Exploring a minibinder interface by substitution

A phenylalanine on a loop lies among other aromatic and aliphatic side chains at this site on a non-canonical purine NTP pyrophosphatase from the Microgenomates group. The sequence shown may be one domain of the protein.

Target: MKVGVITRNKGKIKVVDFVFPKYGIEYEFIGKEFPEIQAVTSKEIAEFTVIQASNELKIPIVREDASLYFNALGFPGPFTSYLEKTVPPEKLLEILKPFKDRSGYFECAISFGEPGKEPVTFVERYDIEVSESLKGDQVFIQPWDKFLKFKGETRTFAEYPYEERIPVWARYYEKIAKYIASLK

Starting binder: MSKEELRRLAEELYEEVKAEGASDIDKIVGTFLAVVDYLLRNGIELDPESFREVKRYIQEMVREERRRRQ

Structure prediction before any mutation:
Amino acid sequence: MKVGVITRNKGKIKVVDFVFPKYGIEYEFIGKEFPEIQAVTSKEIAEFTVIQASNELKIPIVREDASLYFNALGFPGPFTSYLEKTVPPEKLLEILKPFKDRSGYFECAISFGEPGKEPVTFVERYDIEVSESLKGDQVFIQPWDKFLKFKGETRTFAEYPYEERIPVWARYYEKIAKYIASLK
Amino acid sequence: MSKEELRRLAEELYEEVKAEGASDIDKIVGTFLAVVDYLLRNGIELDPESFREVKRYIQEMVREERRRRQ
Repeated sequence: MKVGVITRNKGKIKVVDFVFPKYGIEYEFIGKEFPEIQAVTSKEIAEFTVIQASNELKIPIVREDASLYFNALGFPGPFTSYLEKTVPPEKLLEILKPFKDRSGYFECAISFGEPGKEPVTFVERYDIEVSESLKGDQVFIQPWDKFLKFKGETRTFAEYPYEERIPVWARYYEKIAKYIASLK
Repeated sequence: MSKEELRRLAEELYEEVKAEGASDIDKIVGTFLAVVDYLLRNGIELDPESFREVKRYIQEMVREERRRRQ
């Protein structure tokens, strides 16, 4: 069984390459864009995509979606990718600075769909904090890496190599990989 | 600030974004950030539940406009 993984995101590709071979999963990356619904959660987005894509392509599909919530605003949630592309990180940090609550979280969903079957989804949350200033030069993924840090850490994501974050993101990728491997 | 005043503010800012020919997502995100900017400039504090209500109202305005077009 060869699984299609819908993503063009370099960071997600690295996590899949880190996880899926350990479980003997044959896979290919699919860069084709599928419509994203206007939804409440990353779970809904991921599930809609794998249902549509698996039925259209007639193969098993994996899709991940991640939402960031700044606790002071309850936003951007499902609009995270759009906001990252359209608002400079300097401006977003300026908007967030007046708020006392600088905490937030990622809500990450990864879904597996097969033609004509209900999808299987795992959800993981990661607490984060917004730094006082933009820091770091490890900027190959997202501009927000310069002000995001895991709760309790002193460095932003951009202050150390992405490879050190791969095992952290891998937690929910391994759950879906174990599920997929169990189908054999 | 009352819920009615927040709705009125969101509606006013929505019409400014809509007049620029924005997409549905542009309208949602742009209007929400314009509301946040207005509140900050005027020293008005809101809790996260109030921001969620503003977001829901903006999304409803987009849905209502979509229904009128088709």

All structures and binding outcomes here are computer predictions, not measurements. The 70-residue binder meets the target with its second and third helices. Every substitution is in the binder, and each mutant is compared with the baseline, the best design so far.

What do I25L, F32Q and R66K do together? In the starting design, I25 packs on target Y82, F32 on target F75, and R66 grazes target Q38.

Result: The mutant scores far below the baseline, with no reliable placement on the target. Losing the aromatic ring is a plausible cause, though no substitution is isolated.

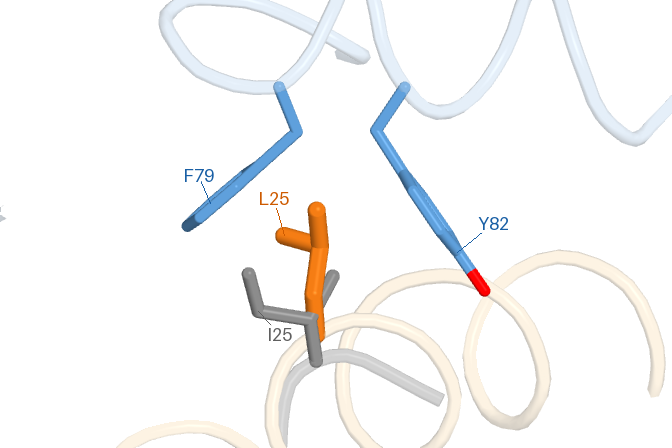
I25L beside target F79 and Y82, with the old side chain gray, the new one orange and the target blue. Dashes in these pictures mark polar contacts in a single prediction; the text counts only contacts that most of the models share.

What about D26E, which lengthens a helix 2 aspartate that hydrogen-bonds to target Y82?

Result: Predicted affinity is higher, and D26E enters the baseline. The glutamate packs on Y82 instead, perhaps helped by its extra methylene.

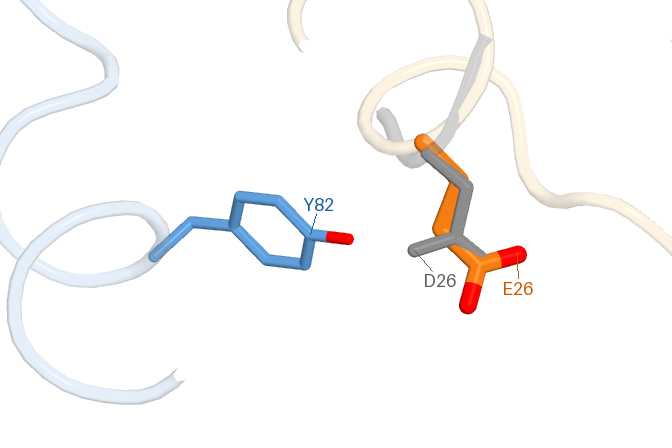
D26E with target Y82.

How do D24M, R52Q and R66Q fare? D24 and R52 have no lasting target contact, and R66 only brushes target Q38.

Result: This mutant comes out behind in the prediction. M24 packs on Q38, Q52 skims target L73 and G74, and Q66 loses touch. Binder L33 and K55 gain packing on target L83 and F75, respectively. The contacts do not explain the decline.

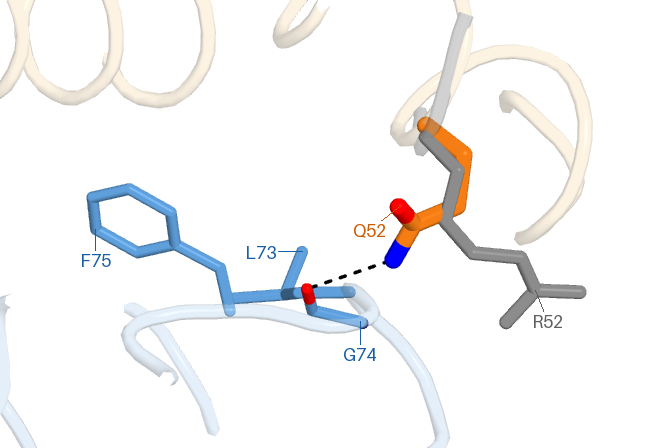
R52Q near target L73, G74 and F75.

What happens when F32Y adds a hydroxyl to the helix 2 ring resting on target L73 and F75?

Result: It is predicted to be very harmful. Y32 keeps F75 and hydrogen-bonds to the L73 backbone, while binder K55 gains packing on F75. The new bond may not repay the cost of burying a polar group.

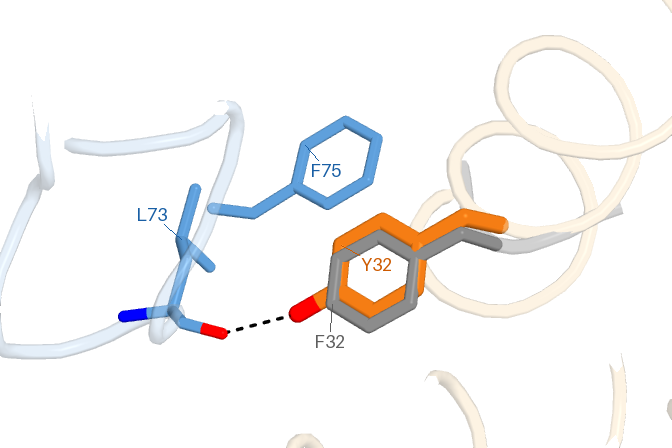
F32Y against target L73 and F75.

What follows from E26L, F32N and P48V? The old residues pack on target Y82, on L73 and F75, and on A72, respectively.

Result: The mutant is predicted to bind much worse and finds no convincing pose. Polarity at position 32 is again a suspect, but the other substitutions may contribute.

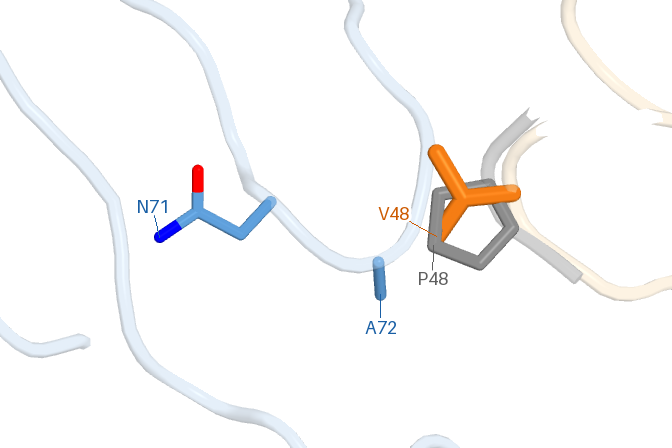
P48V laid onto the baseline's pose, near target N71 and A72.

How does the binder respond to I28M and F51L? I28 touches target F79, and F51, in helix 3, lies against target L73 and F99.

Result: Predicted affinity is far lower, and the placement is uncertain. Leucine may underfill the ring's space, or flexible methionine may pack less firmly.

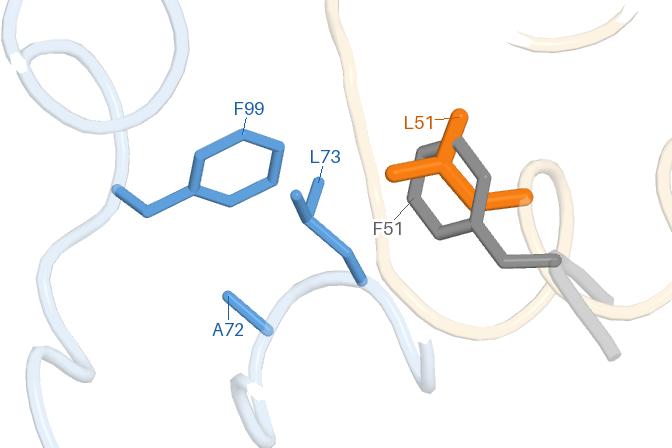
F51L with target A72, L73 and F99.

What does I28Y do alone, putting a ring where isoleucine meets target F79?

Result: It scores below the baseline. Y28 reaches both F79 and target F75, and binder R66 now packs on target Q38. The added contact brings no benefit, possibly because a compact side chain fits better.

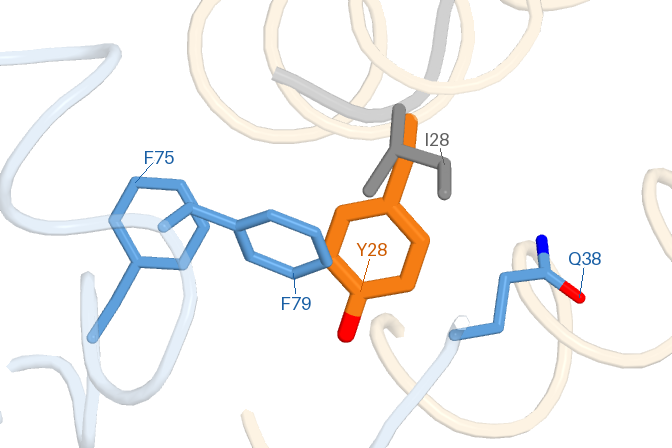
I28Y among target Q38, F75 and F79.

What is the effect of L33A? This helix 2 leucine only lightly touches target F75, L83, V87 and I95.

Result: The mutant falls far behind in the prediction, without a dependable pose. Leucine probably fills a hydrophobic hollow that alanine leaves empty, so light contacts can matter.

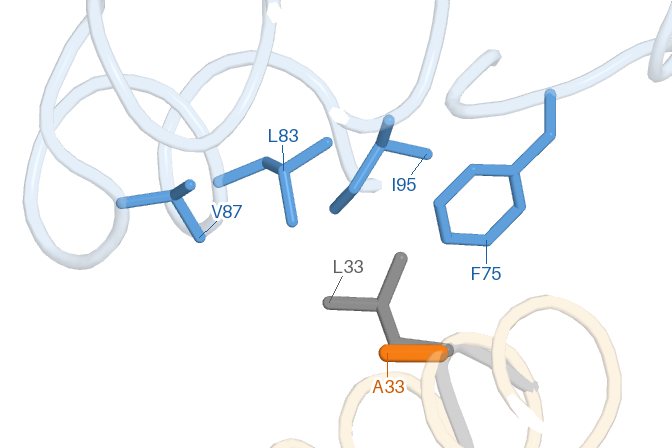
L33A laid onto the baseline's pose, with target F75, L83, V87 and I95.

What do E20Q, R52E and K55L bring? Neither E20, in helix 1, nor R52 holds a target contact, while K55 hydrogen-bonds to the backbone of target G74.

Result: The combination is predicted to be helpful and becomes the baseline. L55 packs on target F75, E52 packs on G74, and Q20 stays clear. Binder E26 loses its packing on target Y82, and binder V29 on F75. Leucine plausibly suits the aromatic surface better than lysine, but the credit cannot be divided.

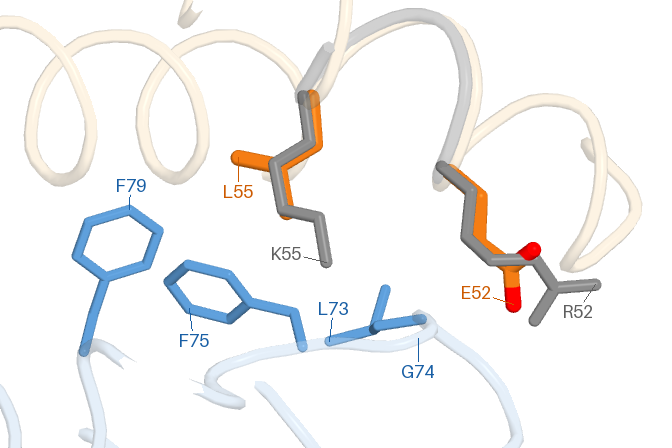
K55L and R52E beside target L73, G74, F75 and F79.

How do F32Q and V36T fare in helix 2, where F32 contacts target F75 and V36 contacts target F99?

Result: Predicted binding is much worse, and no clear pose emerges. Both put polar groups against aromatic rings, which probably weakens the hydrophobic center.

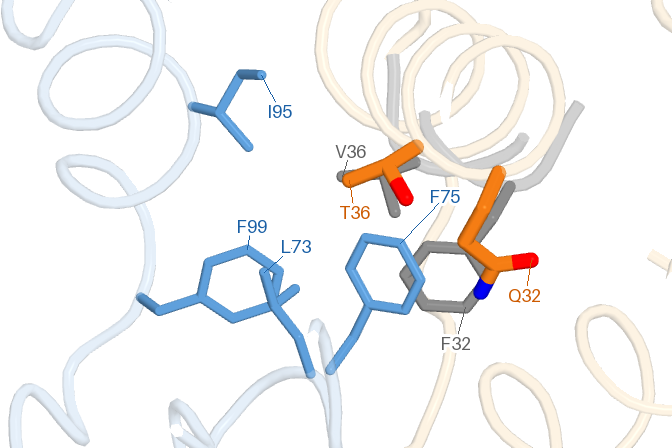
V36T and F32Q with target L73, F75, I95 and F99.

What does E52V change, given that the glutamate lies against target G74?

Result: Predicted affinity is lower. Valine only grazes G74 and neighboring L73. It may be too short to cover this loop, and it also favors helices less.

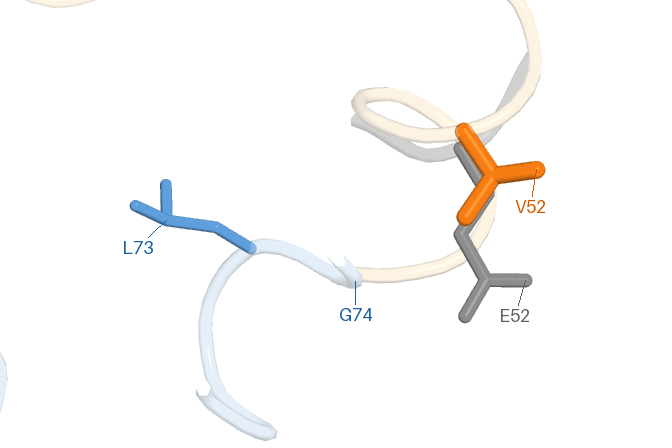
E52V near target L73 and G74.

What about D37E with L40T, further along helix 2? D37 has no stable target partner, and L40 packs on target P98 and F99.

Result: The pair comes out ahead in the prediction and is carried forward. E37 forms a salt bridge with target K91 and packs on target I95, while T40 keeps the leucine's partners. Glutamate's longer reach is a likely explanation, although neither substitution is tested alone.

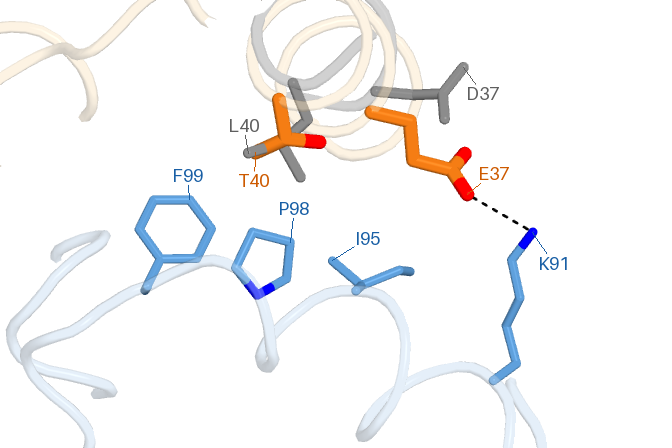
L40T and D37E with target K91, I95, P98 and F99.

How does V29I, which adds one carbon, affect a valine set against target F79 and Y82?

Result: It is predicted to bind worse. Isoleucine keeps both rings and also reaches target L83, so the extra bulk may crowd an already snug fit.

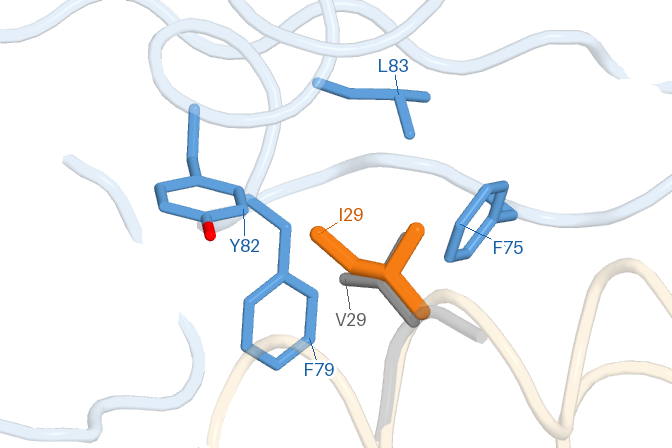
V29I among target F75, F79, Y82 and L83.

What happens with V36M and R66L? V36 sits against target L73 and F99, and R66 just reaches target Q38.

Result: The mutant scores far below the baseline and cannot be placed with confidence. Methionine may be too long for the valine's space, though R66L could share the blame.

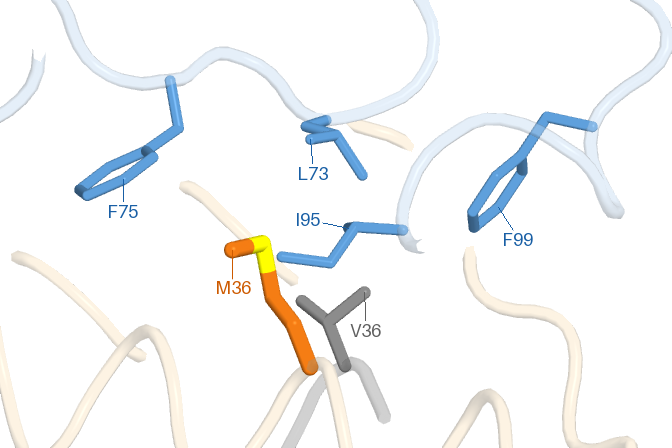
V36M with target L73, F75, I95 and F99.

What do L33R and E37I do? L33 skirts target F75, L83, V87 and I95, while E37 pairs with target K91 and rests on I95.

Result: Together they are predicted to be very harmful, leaving no trustworthy pose. Arginine would bring charge into a hydrophobic hollow, and isoleucine cannot form the salt bridge. Either could be responsible.

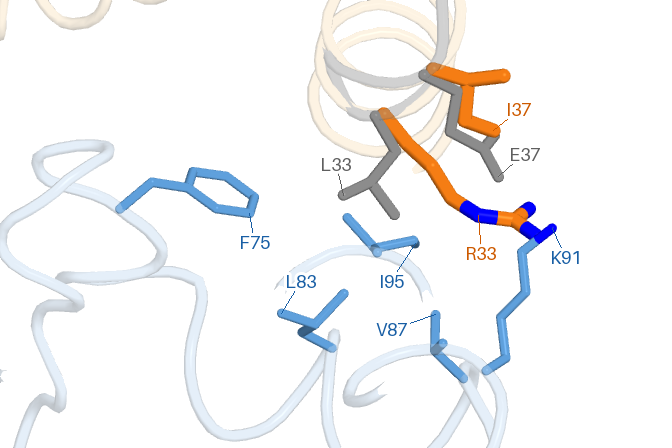
L33R and E37I laid onto the baseline's pose, near target F75, L83, V87, K91 and I95.

What does I25L do by itself, where isoleucine packs on target F79 and Y82?

Result: It is predicted to be harmless but no improvement, so the baseline keeps I25. Leucine touches the same rings. This suggests that F32Q or R66K caused the first mutant's decline.

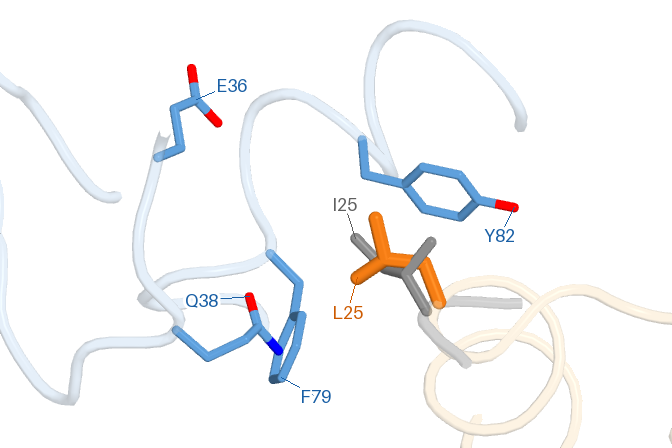
I25L with target E36, Q38, F79 and Y82.

How do I28F and V29F fare? Both old residues contact target F79, and V29 also meets target Y82.

Result: Predicted affinity is much lower, with no settled pose. Crowding seems likely, as enlarging either residue alone also lowers predicted affinity.

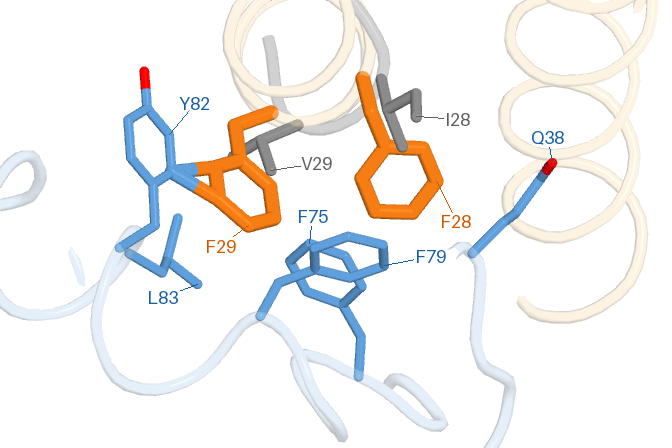
V29F and I28F among target Q38, F75, F79, Y82 and L83.

What does P48R do in helix 3, where proline rests on target A72?

Result: It scores above the baseline and is kept. Arginine hydrogen-bonds to target N71 and Y105 and packs on target G74. Its length and hydrogen-bond donors probably let it use polar groups that proline cannot.

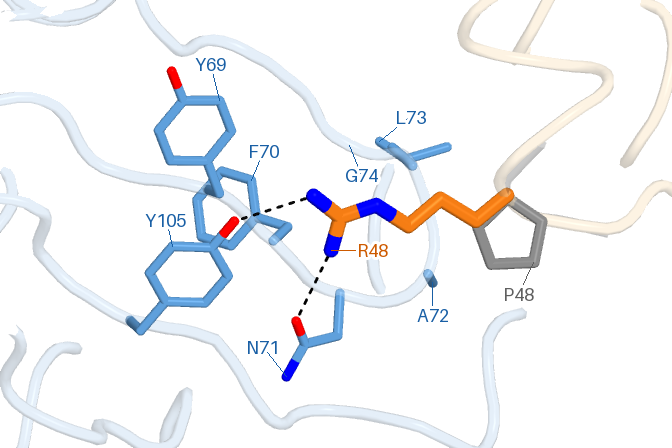
R48, replacing proline, with target Y69, F70, N71, A72, L73, G74 and Y105.

The best design overall carries D26E, E20Q, R52E, K55L, D37E, L40T and P48R. It is predicted to bind far better than the start, with a confidently modelled interface.

Final binder: MSKEELRRLAEELYEEVKAQGASDIEKIVGTFLAVVEYLTRNGIELDRESFEEVLRYIQEMVREERRRRQ

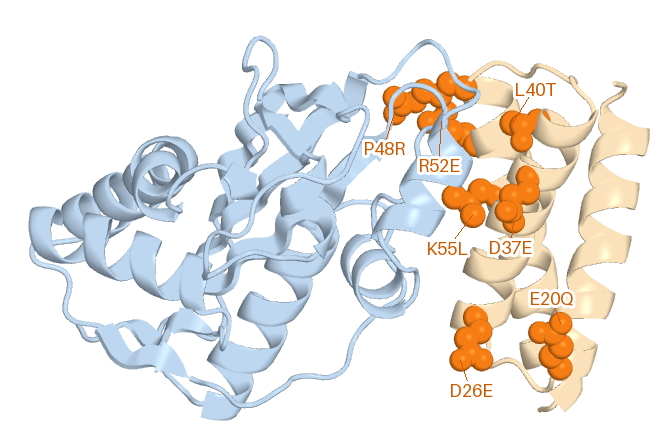
The final complex, with the target pale blue, the binder pale orange and side chains that differ from the start as orange spheres.

The predictions favor a closely fitted hydrophobic center. On the binder, that means F32 against target F75, L33 against target I95, and compact I28 and V29 against target F79. Position 25 accepts isoleucine or leucine. Binder V36 and F51 cover target L73 and F99, and binder L55 covers F75 and F79, though these positions change only in combinations.

Around that center, the predictions favor long polar side chains: binder R48 toward target N71 and Y105, E52 along target G74 and, less certainly, E37 toward target K91. Glutamate is also preferred to aspartate at 26, although its contact does not persist. They argue against polar groups at 32, shrinking 33, shortening 52 to valine, and adding bulk at 28 or 29, even when that creates more contact.